The target was an EAL domain-containing protein from Escherichia: MEVIYIVEPIISTSTNKLIAVEVLSRFYSNEGAILSTQKVLGIFTSKMKINLLKSQLNTIIKYKYFFECHNILCSINVDYDTCLYIYGNKQIQELLINNKFIAIEISENYPDLSDEDYIISFLLTLTDNVWLDDFGNGNATMVMTPTY

The starting binder was a nanobody, numbered sequentially along its chain: QVQLQESGGGLVQAGGSLRLSCAASGSKFRTYTAGWYRQAPGKEREFVAGINSFGETNYADSVKGRFTISRDNAKNTVYLQMNSLKPEDTAVYYCAVTRLILRSGLLRKPERYKYWGQGTQVTVSS

Folding the sequences together gives this model.
């Protein structure tokens, strides 16, 4: 199984400018067939999700100057287990503090999604760019697959 | 630690217009999500409109096409332009914000908004 990262652009409705990208993972079989992202992530252990986070962050950092020069945010999707890992990992915390262009997107199915939540409040000390989406509601977001 | 001050409420005849303003304290307003809610006597508080820092908006079906939410980050202010007002729009209107960037249907969820104003009365006469 092979993973690649794609980005989905987010355009400001007031300026019509690119303001952010959302990083998405695409999983392929050894034969090159695209796999269901939901099914693949559904069988991931906590360790596998953490390794995916680290891989995403290492990839995103290679483009730091692009994001900062153009003032464009780059979001990563995290679940509750990944938030707990960030809470306990100072190296990832320092990376997020030093790279403010990285936004943290949390699914709505995270328990106690508010800015008074203990974990969420901690993430807001690292960055102002903490997003919530109704990811678990089954509504499809139109996915555009830009070429890196 | 965010304080909100609503203004612009009052008495207006049906078919008329009002513009509500909500001034927010705090240097991080640019990243806030803001919403308007209303509560008529004897009814539950209901969602009216929401806007996040990306300019993504969401409206209650009852106000679509008549109300417009907007924001001015330089003035730390969110607005609700209310046109074609009906007696059913009579309520106390509350501004609400959160530091989280709420997307899509989450703009409707009152439990996601941490800071609330005291409200401004809108009365629409028939």
């Amino acid at each position: 199984m092979e993973v690649i990262y794609i980005v989905e652009p987010i355009i400001s409705t007031s300026t019509n400018k690119l303001i952010a990208v959302e990083v998405l993972s695409r999983f392929y079989s050894n034969e090159g067939a695209i796999l269901s992202t939901q099914k693949v992530l559904g069988i991931f252990t906590s360790k596998m999700k953490i390794n995916l986070l680290k891989s995403q962050l290492n990839t995103i950092i290679k483009y730091k100057y692009f994001f900062e020069c153009h003032n464009i945010l780059c979001s990563i999707n995290v679940d509750y287990d990944t938030c707990l890992y960030i809470y306990g990992n100072k190296q990832i915390q320092e990376l997020l503090i030093n790279n403010k262009f990285i936004a943290i997107e949390i699914s709505e199915n995270y328990p106690d999604l508010s800015d008074e939540d203990y974990i969420i409040s901690f993430l807001l000390t690292l960055t102002d760019n903490v997003w919530l989406d109704d990811f678990g509601n089954g509504n499809a977001t139109m996915v555009m697959t830009p070429t890196y | 630690q965010v304080q909100l001050q609503e203004s612009g409420g009052g008495l207006v005849q049906a078919g008329g217009s009002l513009r509500l303003s909500c001034a927010a304290s705090g240097s991080k307003f640019r990243t806030y999500t803001a919403g308007w809610y209303r509560q008529a006597p004897g009814k539950e508080r209901e969602f009216v409109a929401g806007i996040n820092s990306f300019g993504e908006t969401n409206y209650a079906d009852s106000v679509k096409g008549r109300f417009t939410i907007s924001r001015d980050n330089a003035k730390n202010t969110v607005y609700l332009q209310m046109n074609s007002l009906k007696p059913e729009d009579t309520a106390v209107y509350y501004c609400a914000v959160t530091r989280l960037i709420l997307r899509s249907g989450l703009l409707r969820k009152p439990e996601r908004y941490k800071y609330w104003g005291q409200g401004t009365q809108v009365t629409v006469s028939s």

All structures and outcomes described here are computed predictions, and none was tested by experiment.

The first design carried the mutation T98K in the binder's CDR3 loop, where Thr98 had hydrogen-bonded to target Asp115. It was inferior by the score, and the starting sequence remained the working design. The variant could not be placed reliably on the target. Although lysine complements aspartate in charge, it may have been too long to replace the short hydroxyl contact.

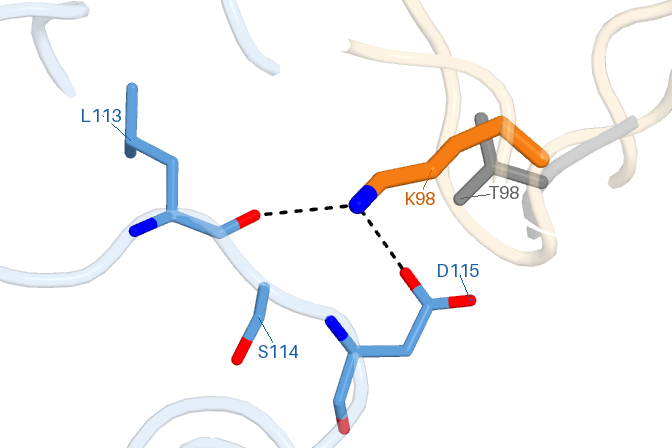
T98K is shown beside target Leu113, Ser114 and Asp115, with the old side chain gray, the new one orange and the target's residues blue. Here and below, any dashes link polar atoms that lie close in one sampled model; a bond that most other predictions lack is treated as absent in the text.

The second design combined R99L and L106K. Binder Arg99 had lain against target Leu124 and formed a salt bridge with Asp128, while Leu106 had covered target Glu108 and Leu132 through Asp134. The calculation disfavored the pair. Leu99 made a backbone hydrogen bond to target Asp115, and Lys106 paired with target Glu108 and Asp134, but binder Arg112 lost its salt bridge to Glu108. The new charge pairs apparently did not repay those given up.

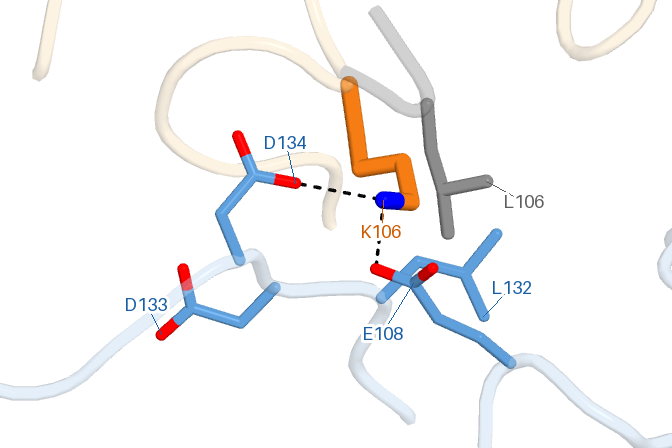
L106K is shown with target Glu108, Leu132, Asp133 and Asp134.

Next came R103K, S104E, L106I and R112V. Binder Arg103 had bonded to the backbone of target Leu132 and paired with Asp133, Ser104 had grazed the target, and Leu106 and Arg112 had both reached target Glu108. The predicted effect was negative. Lys103 added salt bridges to target Glu22 and Glu105, but Glu104 found no steady partner, Ile106 touched only target Leu132, and Val112 offered only nonpolar contact. Reduced coverage around Glu108 may have outweighed the added salt bridges.

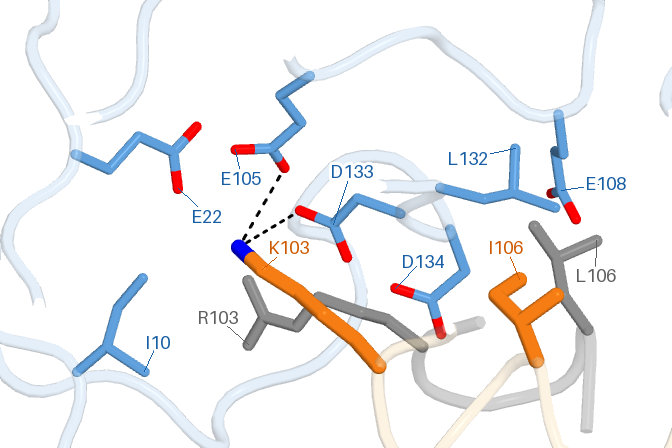
R103K and L106I appear with target Glu22, Glu105, Glu108, Leu132 and Asp133.

Another design joined F54I, R99A, R103E and L106I. Besides altering both arginines and the leucine already described, it replaced CDR2 residue Phe54, which had rested on target Ile10, Ile19 and Trp131. It was predicted to bind far worse, and no dependable complex emerged. Removing the partners of target Asp128 and Asp133 while bringing a carboxylate to an acidic surface was a plausible cause.

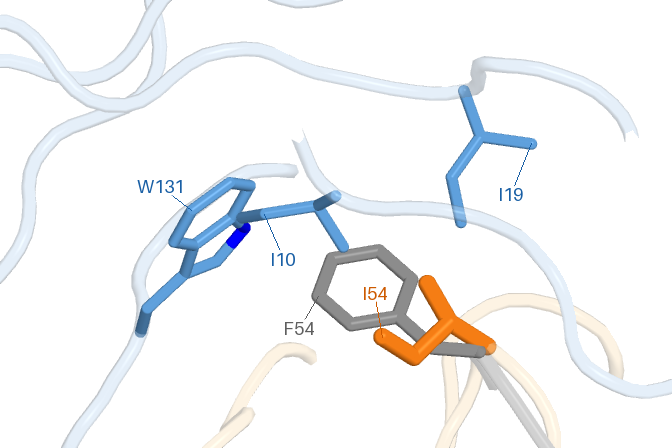
F54I is overlaid on the earlier pose, beside target Ile10, Ile19 and Trp131.

I101V and L106W were then made together. Binder Ile101 had formed backbone hydrogen bonds with target Val130 and Leu132 and leaned on Trp131, and Leu106 had lain between target Glu108 and Asp134. The calculation strongly favored this pair, and it became the working design. Val101 kept the isoleucine's contacts. Trp106 preserved the leucine's packing, extended it to target Leu113, and hydrogen-bonded to Asp134 and the Asp133 backbone. Elsewhere, binder Glu56 engaged target Ser12 and Thr13 and Arg103 reached the target Ile11 backbone, although Arg112 lost its salt bridge. The indole, a broad ring with a hydrogen-bond donor, probably suited this partly nonpolar, partly acidic patch, though neither mutation was tested alone.

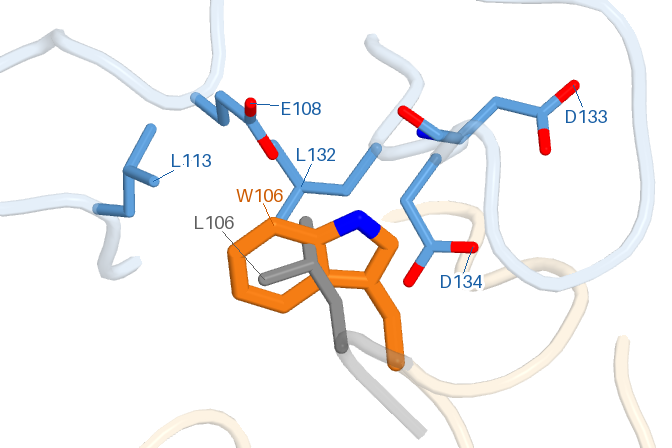
L106W is shown among target Glu108, Leu113 and Leu132 through Asp134.

On this background came F54V, L100V, S104N and R112F. Phe54 had touched target Ile19, Leu73 and Trp131, and Leu100 target Ser114, Asp115 and Val130. Ser104 had been peripheral, while Arg112 had bonded to the target Leu113 backbone. The design was far inferior by the score. Val54 no longer reached Leu73, Val100 shifted toward target Leu124 and Leu132, and Phe112 packed without the hydrogen bond. Asn104 bonded to target Asp133, but binder Glu56 lost its contacts, suggesting that CDR2 had loosened.

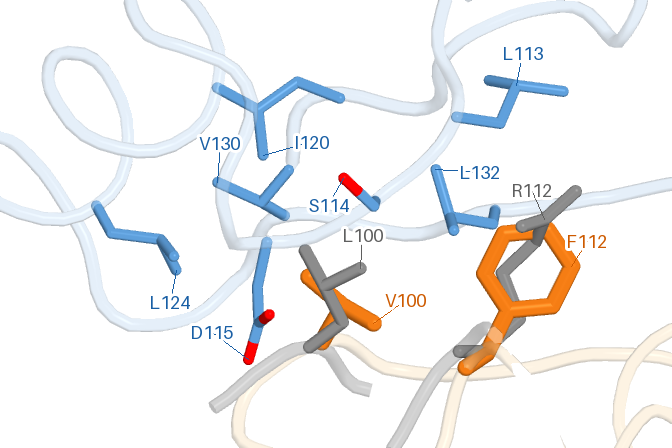
L100V and R112F appear with target Leu113 through Asp115, Leu124, Val130 and Leu132.

The following design carried F54I, V101I, G105R and R112Y. Phe54 and Val101 had shared target Trp131, Gly105 had brushed target Asp134, and Arg112 had held the target Leu113 backbone. It was predicted to bind worse. Arg105 formed salt bridges with target Glu108 and Asp134, but Ile54 missed target Leu73, Tyr112 lacked the backbone bond, and binder Glu56 again disengaged. These losses seemed to outweigh the added charge pairing.

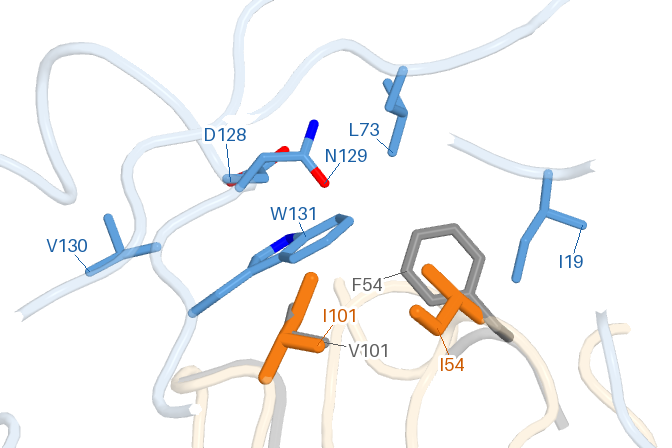
V101I and F54I are shown near target Ile19, Leu73, Asn129 and Trp131.

T57A, L100R, L102I and G105W followed. Binder Thr57 and Gly105 had made only glancing contact, whereas Leu100 had sat against target Ser114, Asp115 and Val130, and Leu102 against target Leu132. The predicted effect was strongly negative, and the binding arrangement was left uncertain. A charge at position 100 or a large ring at 105 may have disrupted the loop's fit, but the causes could not be separated.

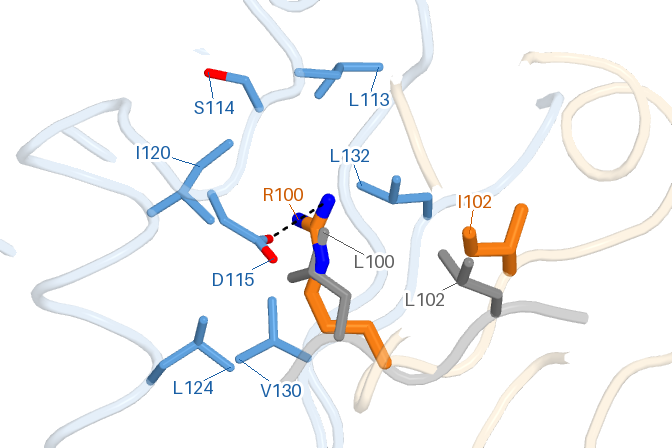
L100R and L102I appear with target Asp115, Ile120, Leu124, Val130 and Leu132.

The single mutation G105N put a side chain where glycine had skimmed target Asp134. The score was essentially unchanged, and the working design kept glycine. Binder Asn105 and Ser104 both hydrogen-bonded to Asp134, perhaps gaining little because such bonds merely replace bonds to water.

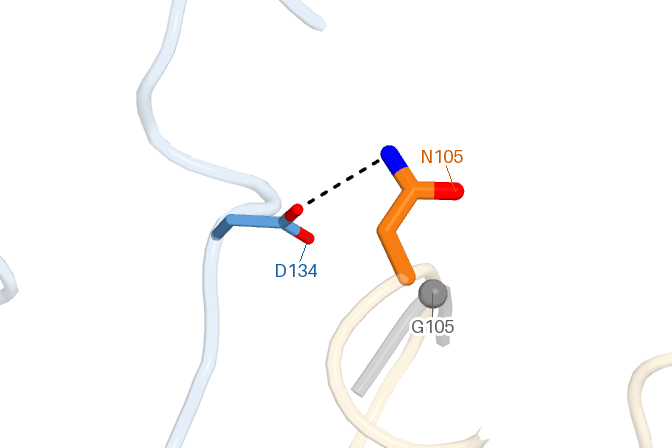
G105N is shown beside target Asp134.

E56S shortened the CDR2 glutamate that had lain against target Ser12 and bonded to the Thr13 backbone. It was predicted to destabilize the complex. Ser56 scarcely reached Thr13, and binder Arg103 lost its bond to target Ile11 while gaining contact with Ile10. Serine was probably too short to hold this target loop.

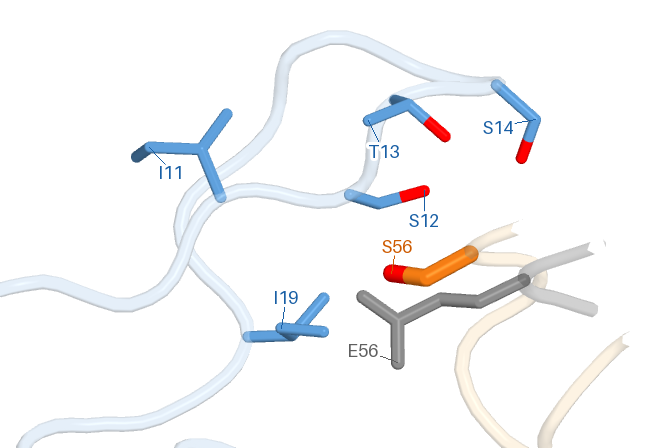
E56S is shown with target Ile11 through Ser14.

V101F enlarged the valine that had rested on target Trp131 and paired with the Val130 and Leu132 backbone. The calculation strongly disfavored it. Phe101 retained those contacts, but binder Phe54 lost target Leu73 and binder Arg103 lost Trp131. The ring likely crowded its neighbors out of position.

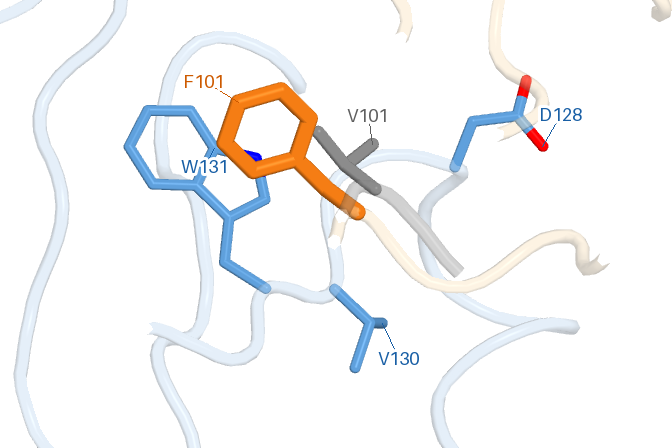
V101F appears with target Asp128, Val130 and Trp131.

K114N replaced a CDR3 lysine that had lain along target Asp115 and Glu116. This design was superior by the score and became the working design. Binder Asn114 kept that packing and added hydrogen bonds to target Ser114 and the Asp115 backbone. Binder Arg99 gained a salt bridge to Asp115, while Leu100 lost contact with Ser114. A short amide apparently suited this loop better than a lysine that was no longer forming a salt bridge there.

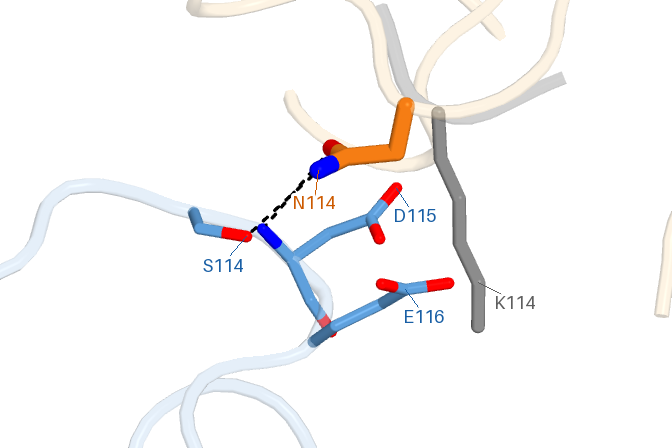
K114N is shown against target Ser114, Asp115 and Glu116.

F54M, G55R, L102Y and S104T were then combined. Phe54 had touched target Ile19, Leu73 and Trp131, and the Gly55 backbone had bonded to target Ser14. Leu102 and Ser104 had met target Leu132 and Asp134, respectively. The design was predicted to bind far worse and yielded no trustworthy placement. Extra bulk at 55 or 102 may have interfered, but there were no contacts to confirm this.

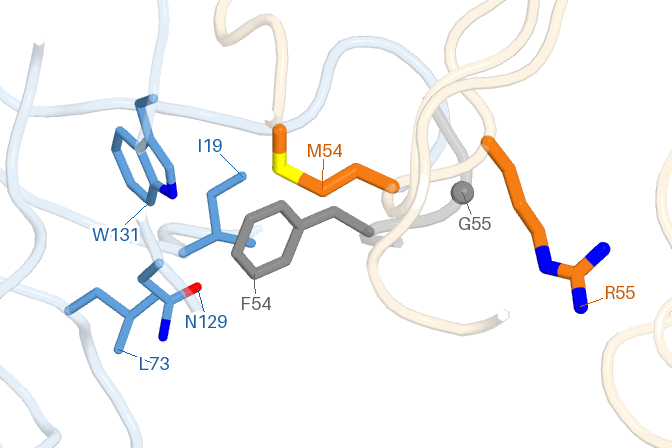
F54M and G55R appear with target Ile19, Leu73, Asn129 and Trp131.

The next design carried T31S, A34V, F54L and R103W. In CDR1, Thr31 had touched target Asp128 and Ala34 had made no lasting contact. Phe54 and Arg103 had both met target Trp131, and the arginine had also paired with Asp133. The mutations were predicted to stabilize the complex, and all entered the working design. Trp103 gave up the salt bridge but kept its backbone bond and spread across target Ile10, Ile19, Trp131, Asp133 and Phe135. Leu54 retained target Leu73 and Trp131, Ser31 and Val34 behaved like their predecessors, and the salt bridge of binder Arg99 moved from target Asp115 to Asp128. Burial of the hydrophobic patch by tryptophan was a likely explanation, though no variant isolated it.

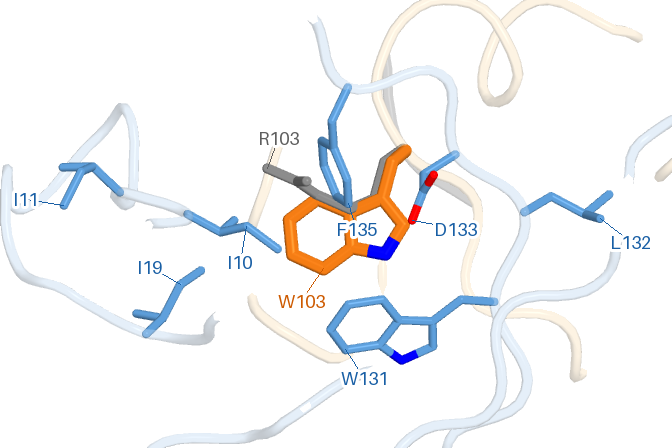
R103W is shown among target Ile10, Ile19, Trp131, Asp133 and Phe135.

V101H and G105N altered the valine on target Trp131 and the glycine near target Asp134. The predicted effect was strongly negative. His101 kept the backbone pairing and also touched target Asn129, while Asn105 found no steady partner. Binder Leu100 lost target Ser114 and Leu132, and Arg99 turned from target Asp128 toward Asp115 and Ser121. Since G105N alone had been neutral earlier, a ring at 101 was again the likelier cause.

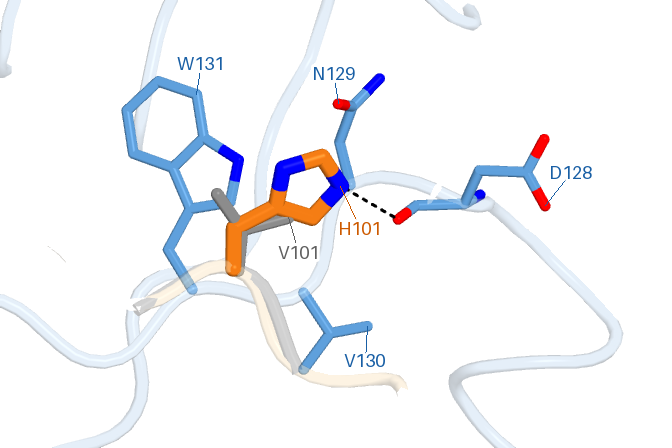
V101H appears with target Asp128 through Trp131.

L54I, T98S, L102G and N114D were also tried together. Leu54 had contacted target Leu73 and Trp131, Leu102 had covered target Leu132, and Thr98 and Asn114 had both bonded to target Asp115. The design was far inferior by the score, with no reliable bound structure. Stripping the side chain from 102 and placing a carboxylate beside target Asp115 and Glu116 could both have contributed.

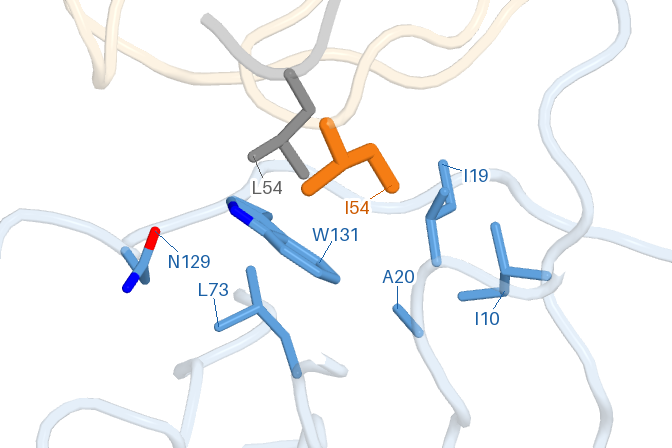
L54I is shown near target Ile19, Leu73 and Trp131.

The best design overall, strongly favored over the start and with a confidently modelled interface, carried T31S, A34V, F54L, I101V, R103W, L106W and K114N: QVQLQESGGGLVQAGGSLRLSCAASGSKFRSYTVGWYRQAPGKEREFVAGINSLGETNYADSVKGRFTISRDNAKNTVYLQMNSLKPEDTAVYYCAVTRLVLWSGWLRKPERYNYWGQGTQVTVSS

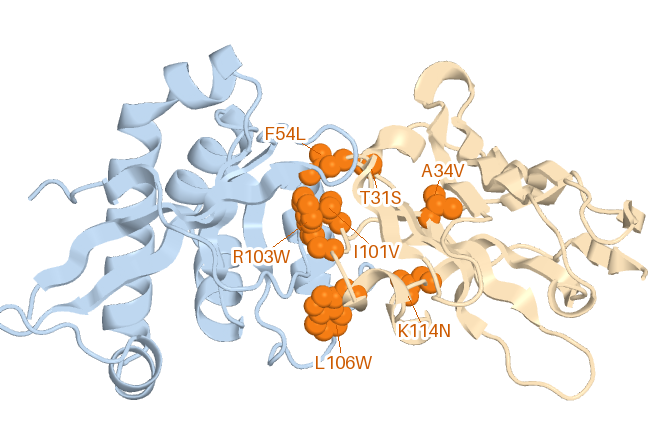
The final complex is shown with the target pale blue, the binder pale orange and the mutated side chains as orange spheres.

The predictions favored a binder whose CDR3 paired, through the backbone at 101 and 103, with the target's Val130 to Leu132 segment. That arrangement worked best with a compact valine at 101, leucines at 100 and 102, and tryptophans at 103 and 106 covering the adjoining surfaces, while leucine or phenylalanine at 54 reached target Leu73 and Trp131. Around this core, the calculation preferred polar side chains of suitable reach: Glu56 for target Ser12 and Thr13, Thr98 and Asn114 for target Asp115, Arg112 for the target Leu113 backbone, and Lys28 and Arg99 for target Asp128. It disfavored rings at 101, lysine at 98 and serine at 56, as well as combinations with a beta-branched residue at 54 or replacements for the leucines at 100 and 102. Although the site was acidic, designs that gained salt bridges at the expense of packing or hydrogen bonds were predicted to bind worse.